# Shaping a nanobody against a thioredoxin family protein

The nanobody covers a surface where a largely nonpolar stretch of helix lies beside exposed loops. That surface belongs to the target, a thioredoxin family protein from Mycoplasmatota.

Target sequence: MSTKIKETTKSGIFPAITNDKQALVVFHQKNCGACIMLEPVLEKLVEKKDVVVYKVDIHNDMEYTREVGIQGTPTILVYEFGKLVNTLVGYRSLDQLLKAL

Starting nanobody: QVQLVESGGGLVQAGGSLRLSCAASGFTLSDYAAAWFRRAPGKEREFVAAIEADGGTTFYTDSVKGRFTISRDHAKNTVSLQMNSLRPEDTAVYYCATVRPGDPDPYWGQGTRVTVSA

The two are predicted to dock like this:
């Protein structure tokens, strides 16, 4: 796993994310096929772009998951300098993530 | 009606080869990311290989790199998994899956059994 991809909880994201030019917060869970398919895509993304990825297992931070209103995994929140600018629900290819940034 | 049907499984000796095929009906498979997963007896389903839409990037779990190749056949609306240098630990039911942008979960086939004897 790249050092730009961090498995964490809400407290590991805020306020640190305000210093990231671009960041993704990715809500995921075990036995989620689309989440598993997304993982190698995220690894390639951070190789190509100056982006930080915060991964949150929905079962490891249920309060944050509920606060955001997550309805399914994966859910990808796109941040710029700590401000939420887009939400993507479901799997995305590398090209689709690059276009969304 | 949308369907994914796997085929090509069977019994093979260690070191042998098999080619699995996943045929889609009711939709154009190449518009979707496609993947192979496997479930060994008593274990959870694990990722094996994936191919992006548009014939793009391929991904493999480490244990199959260099031995397995995922590919598409546009004309046949299929995704295949060429499995070479098979090992007993490759024994599993192999499932084809597809996912489109915006879908939270893949669509799954019913699986095809692969048994690799020592």

Every structure and outcome here is computed, and none comes from a binding measurement. Residues are numbered sequentially along each chain, with no antibody scheme. Each step edits the working design, meaning the best binder so far, within its binding loops (CDR1, CDR2 and CDR3).

## Step 1: Leucine in place of Pro106

Problem: Say the binder gets leucine in place of Pro106. Gain, loss, or no real change in predicted binding?

Solution: Gain. The CDR3 proline touches only the target's Gly33, whereas leucine also reaches its Ala34 and Met37. A longer nonpolar side chain probably covers this hydrophobic patch of helix better. The edit is kept.

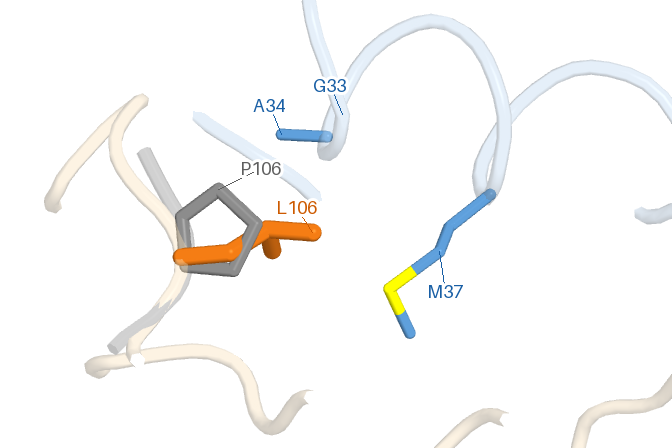
Leucine in place of Pro106, with the old side chain gray, the new one orange, and target Gly33, Ala34 and Met37 blue. Each close-up shows one of several predicted models, with close polar atoms joined by dashes; a bond that most other predictions lack is treated as absent in the text.

## Step 2: Leucine in place of Glu52

Problem: How is the computed favorability of binding affected by leucine in place of Glu52?

Solution: It goes up. This CDR2 position trades contact with target Ser93 for nonpolar contact with target Val41. Elsewhere, binder Ala50 meets target Met37, binder Pro101 meets target Gln96, and binder Gly102 forms a backbone hydrogen bond with target Tyr91. Binder Asp54 also leaves the like-charged target Asp95, so the benefit may come from a broader resettling. The edit is kept.

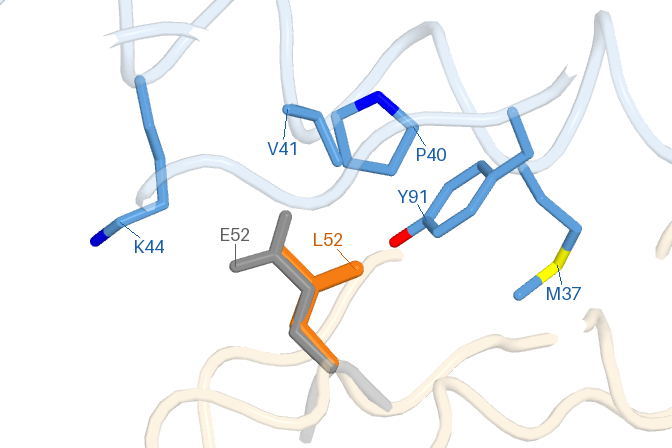
Leucine in place of Glu52 near target Val41 and Tyr91, with the old binder overlaid on the new pose.

## Step 3: Aspartate in place of Leu52

Problem: What happens to predicted affinity with aspartate in place of Leu52?

Solution: It falls. Aspartate hydrogen-bonds to target Tyr91 but gives up target Val41, and binder Ala50 loses target Met37. The new bond apparently cannot repay the lost packing and the cost of drawing a charge out of water. Leu52 stays.

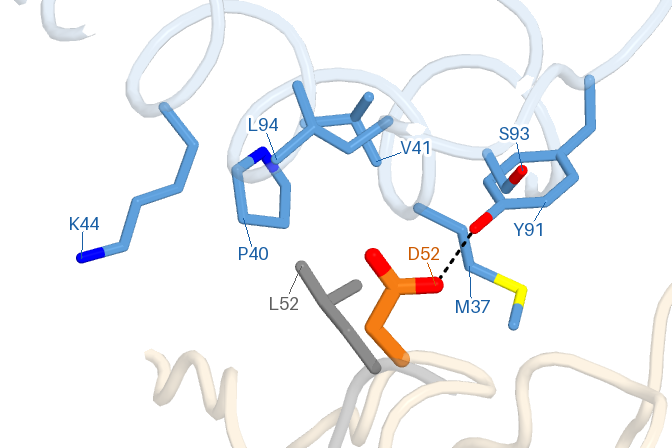
Aspartate in place of Leu52, with target Met37, Val41 and Tyr91.

## Step 4: Threonine in place of Leu106

Problem: Suppose the binder has threonine in place of Leu106. Does predicted binding gain, lose or hold?

Solution: It loses. Leucine's packing against target Gly33 and Ala34 gives way to a hydrogen bond with that alanine's backbone. Binder Phe37 and Val99 pick up those target residues, but binder Ala50 leaves target Met37 and binder Asp103 loses its backbone bond to target Tyr91. A small polar group seems a poor substitute here, and Leu106 stays.

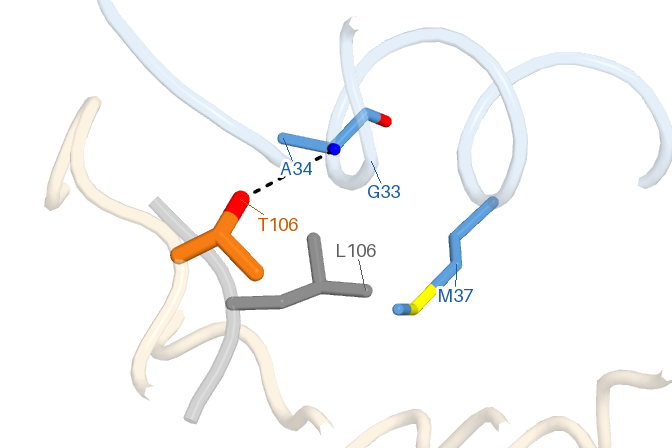
Threonine in place of Leu106, beside target Gly33, Ala34 and Met37.

## Step 5: Tyrosine in place of Pro104

Problem: How does the modelled favorability of binding respond to tyrosine in place of Pro104?

Solution: It goes up sharply. The CDR3 proline only grazes the target, while tyrosine lies against the target's Gln71, Gly72, Thr73, Val89 and Gly90. Glycines leave the backbone accessible, which plausibly offers a good seat for a broad, flat ring. Tyr104 joins the working design.

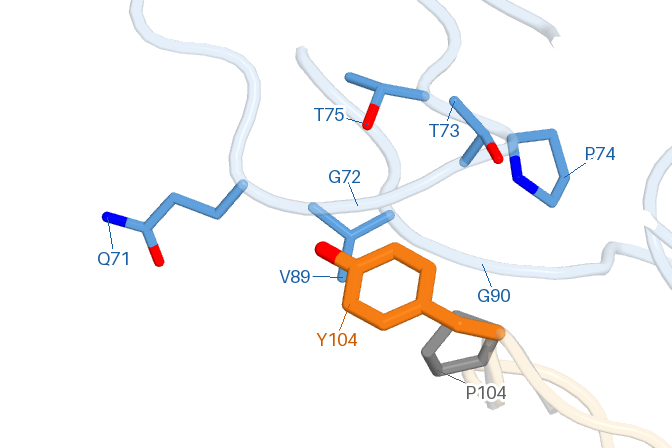
Tyrosine in place of Pro104, with target Gln71 to Thr75, Val89 and Gly90.

## Step 6: Serine in place of Ala34, glycine in place of Phe59, leucine in place of Tyr104

Problem: How does predicted affinity change with these three binder edits?

Solution: It falls. In CDR1, serine only brushes target Met37, as alanine does. In CDR2, glycine loses the phenylalanine's contact with target Pro40. Binder Leu104 keeps most of the tyrosine's partners but misses target Gln71. Although binder Ala33 gains target Tyr91, removing the rings probably costs more, with no single edit shown to be responsible. All three are dropped.

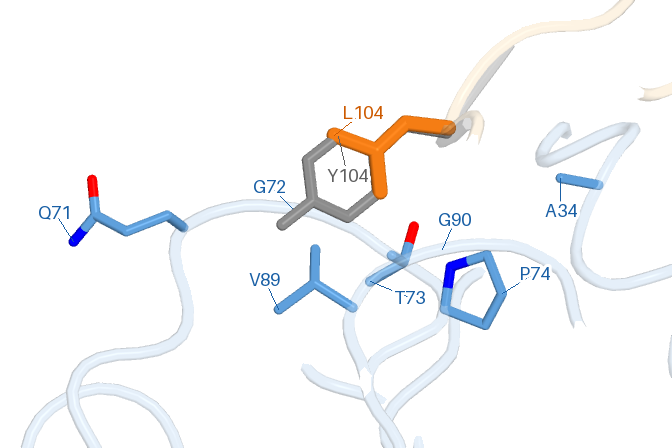
Leucine in place of Tyr104, with target Gln71, Gly72, Thr73, Val89 and Gly90.

## Step 7: Glutamate in place of Leu52

Problem: Say glutamate returns in place of Leu52. Gain, loss, or no real change in predicted binding?

Solution: No real change. Leucine rests on target Pro40 and Val41. Glutamate instead touches target Ser93 and hydrogen-bonds to target Tyr91 and the backbone of target Leu94, a reach the shorter aspartate does not show. Binder Ala33, Phe37 and Phe47 gain contacts, while binder Ala50 and Thr57 lose some. The trade now seems even, though the contacts do not fully explain the difference from step 2. Leu52 stays.

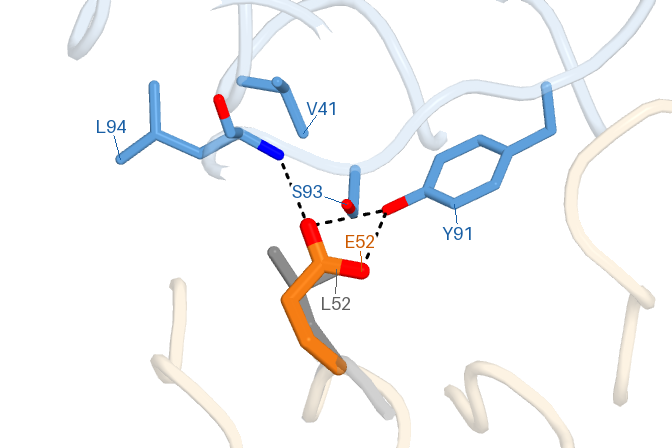
Glutamate in place of Leu52 near target Tyr91, Ser93 and Leu94, with the old binder overlaid on the new pose.

## Step 8: Aspartate in place of Gly56

Problem: How is the computed favorability of binding affected by aspartate in place of Gly56?

Solution: It is essentially unaffected. Neither residue makes lasting contact with the target from this CDR2 position, so the added charge probably stays in water. The edit is not kept.

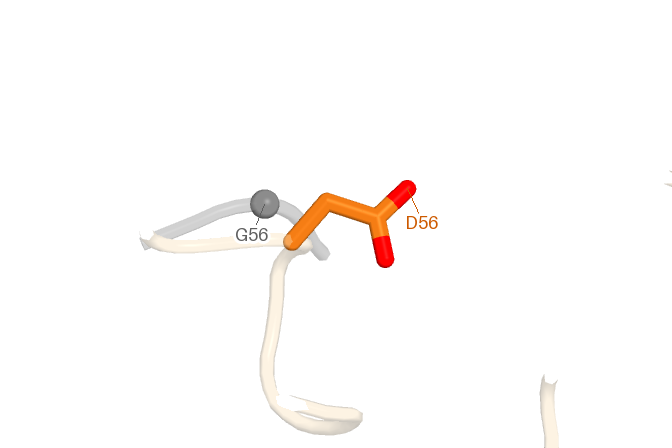
Aspartate in place of Gly56, with no target residue near enough to draw.

## Step 9: Tyrosine in place of Gly102

Problem: What change in predicted affinity follows from tyrosine in place of Gly102?

Solution: Predicted affinity falls. This CDR3 residue keeps its backbone hydrogen bond with target Tyr91, and the ring adds contact with target Arg92 and Gln96, so the contacts do not explain the loss. The loop may need a backbone shape that glycine adopts more easily. Gly102 stays.

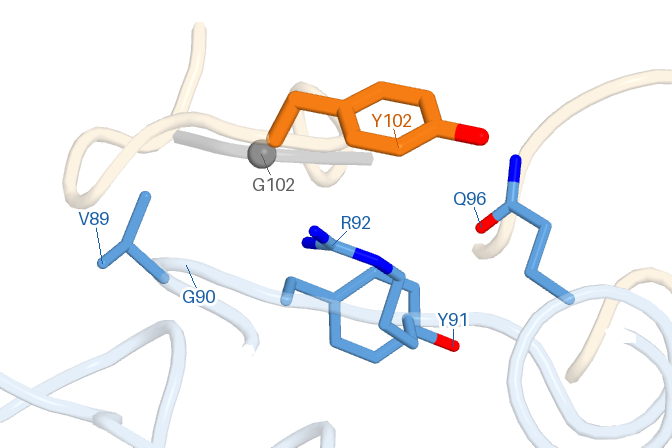
Tyrosine in place of Gly102, near target Tyr91, Arg92 and Gln96.

## Step 10: Glutamate in place of Gly102

Problem: Suppose the binder has glutamate in place of Gly102. Is a gain, a loss or no real change in binding expected?

Solution: A large loss. The backbone bond to target Tyr91 again survives, and glutamate touches the oppositely charged target Arg92, which looks harmless. Since very different side chains both fare worse, the likelier cause is the removal of glycine itself. The edit is dropped.

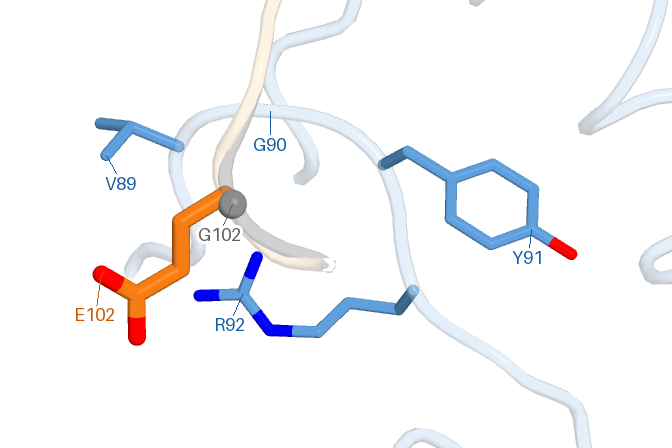
Glutamate in place of Gly102, with target Val89 to Arg92.

## Step 11: Serine in place of Ala35

Problem: What does serine in place of Ala35 do to the modelled favorability of binding?

Solution: It stays about the same. Either side chain sits against target Met37 from CDR1, suggesting room for a hydroxyl but no reward for it. The working design keeps Ala35.

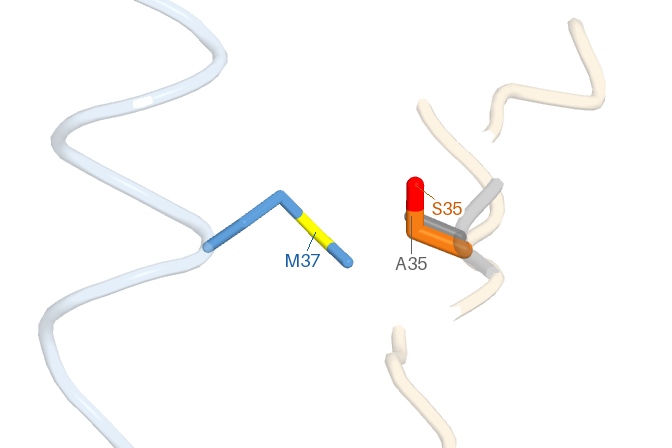
Serine in place of Ala35, next to target Met37.

## Step 12: Phenylalanine in place of Leu106

Problem: How does predicted affinity change with phenylalanine in place of Leu106?

Solution: It falls steeply. In this comparison leucine touches target Gly33 and Ala34, while phenylalanine touches target Gly33 and Met37. Binder Ala33 also gains target Tyr91. These modest shifts hardly explain so large a drop, but a rigid ring may fit the helix less well than a branched chain. Leu106 stays.

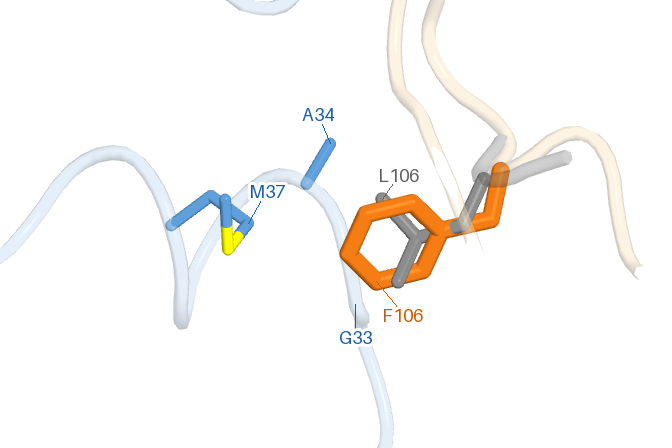
Phenylalanine in place of Leu106, beside target Gly33, Ala34 and Met37.

## Step 13: Glutamate in place of Leu52, aspartate in place of Gly56, glutamate in place of Asp103

Problem: Say the binder takes all three edits. Gain, loss, or no real change in predicted binding?

Solution: Gain. Binder position 52 leaves the target's Pro40 and Val41 for its Tyr91 and Ser93, hydrogen-bonding to that tyrosine and the backbone of target Leu94. Surrounding contacts shift as in step 7. Binder Asp56 has no stable partner, and Glu103 in CDR3 keeps the aspartate's backbone bond to target Tyr91.

The first two edits are each neutral alone, which points to Glu103 or to the combination, but the contacts cannot settle which. All three are carried forward.

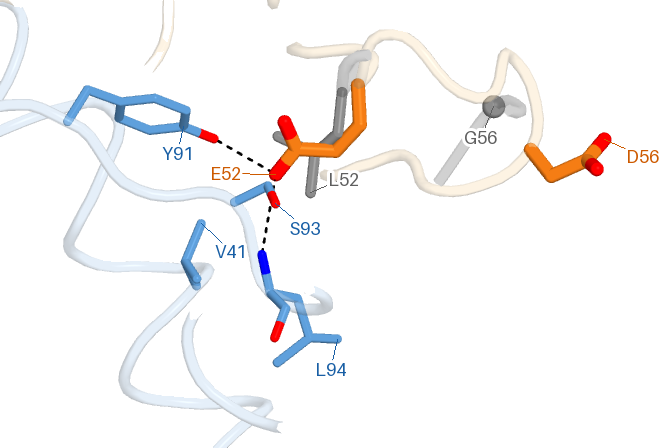
Glutamate in place of Leu52 and aspartate in place of Gly56, with target Tyr91, Ser93 and Leu94 and the old binder overlaid on the new pose.

## Step 14: Asparagine in place of Glu52, proline in place of Val99, serine in place of Tyr104

Problem: How is the computed favorability of binding affected by these edits together?

Solution: It goes far down. Asparagine holds none of the glutamate's contacts, and serine keeps only target Gly72 and Thr73. Proline in CDR3 still touches target Met37 and Tyr91. Elsewhere, binder Gly102 loses its backbone bond, binder Phe47 and Pro101 lose packing, and binder Asp54 nears the like-charged target Asp95. The interface seems to loosen widely, and no one edit can be blamed. None is kept.

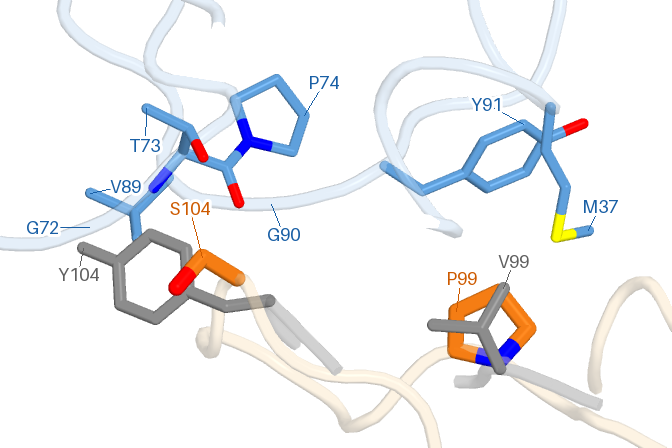
Serine in place of Tyr104 and proline in place of Val99, with target Met37, Gly72, Thr73 and Tyr91.

## Step 15: Serine in place of Glu52, serine in place of Pro101, tyrosine in place of Leu106

Problem: What happens to predicted affinity with this trio?

Solution: It falls steeply. Binder Ser52 loses the glutamate's contacts, while Ser101 in CDR3 swaps packing against target Gln96 for a hydrogen bond. Binder Tyr106 keeps target Gly33 but loses target Ala34 and Met37, and binder Tyr104 exchanges target Gln71 for Pro74. The ring at 106 echoes step 12, though its share of the loss is unknown. All three are dropped.

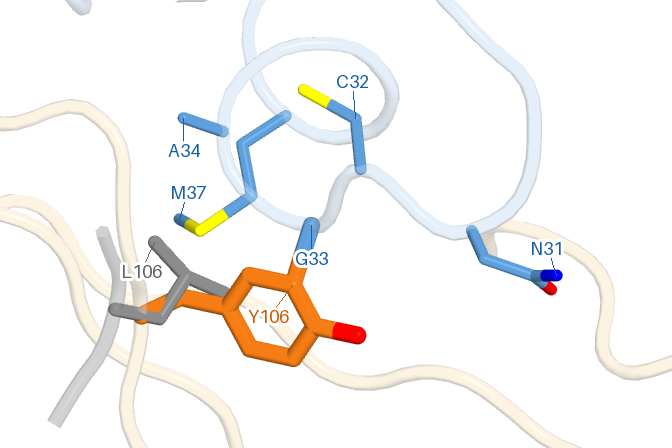
Tyrosine in place of Leu106, with target Asn31 to Ala34 and Met37.

## Step 16: Methionine in place of Val99

Problem: Suppose the binder has methionine in place of Val99. Does predicted binding gain, lose or hold?

Solution: It loses heavily. Methionine keeps valine's contacts with target Met37 and Tyr91 and adds target Ala34, while binder Glu52 stops packing against that tyrosine. The contacts alone explain little, but the longer chain may crowd a space that suits valine. Val99 stays.

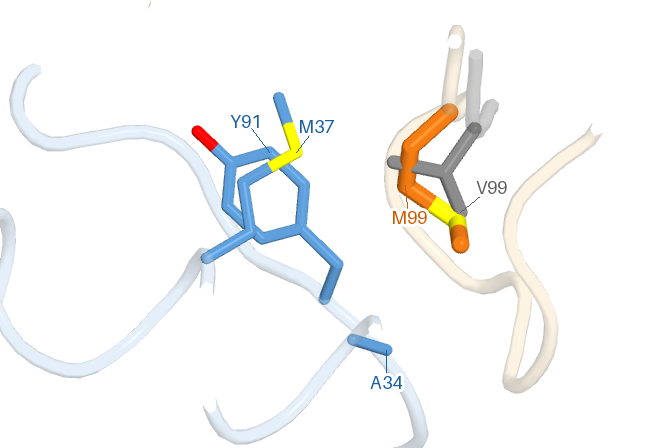
Methionine in place of Val99, among target Ala34, Met37 and Tyr91.

## The resulting design

The best design overall comes from step 13, and its predicted binding is far better than that of the start, with a confidently modelled interface. It carries Asp56, Glu103, Tyr104 and Leu106, and position 52 is back to glutamate.

Final nanobody: QVQLVESGGGLVQAGGSLRLSCAASGFTLSDYAAAWFRRAPGKEREFVAAIEADGDTTFYTDSVKGRFTISRDHAKNTVSLQMNSLRPEDTAVYYCATVRPGEYDLYWGQGTRVTVSA

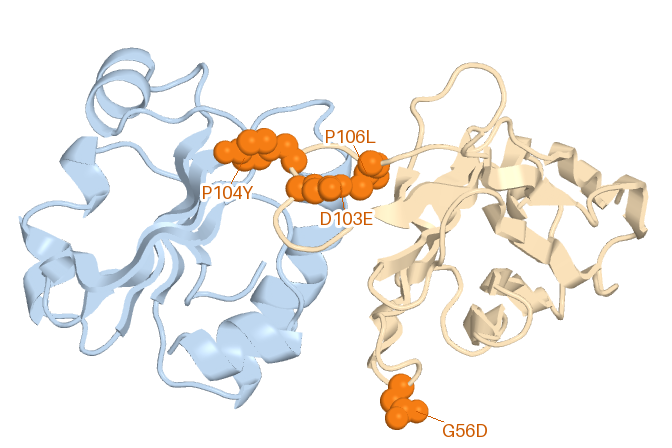
The whole final complex, with the target pale blue, the binder pale orange, and side chains that differ from the start as orange spheres.

## What this target wants from a binder

The predictions favor a broad ring, here tyrosine, at binder position 104 against target Gly72, Gly90 and their neighbors. They favor leucine at binder 106 against target Gly33, Ala34 and Met37, and a compact valine at binder 99 between target Met37 and Tyr91. Binder Phe37, Phe47 and Phe59 cover more of the target helix.

Target Tyr91 bonds with the backbone of binder positions 102 and 103, with glycine preferred at 102. Binder position 52 can use leucine for packing or glutamate for hydrogen bonds, and the best design pairs glutamate there with Asp56 and Glu103.

On the binder, the predictions argue against aspartate at 52, methionine at 99, large side chains at 102, and rings or threonine at 106. An added contact or hydrogen bond is no assurance of better predicted binding.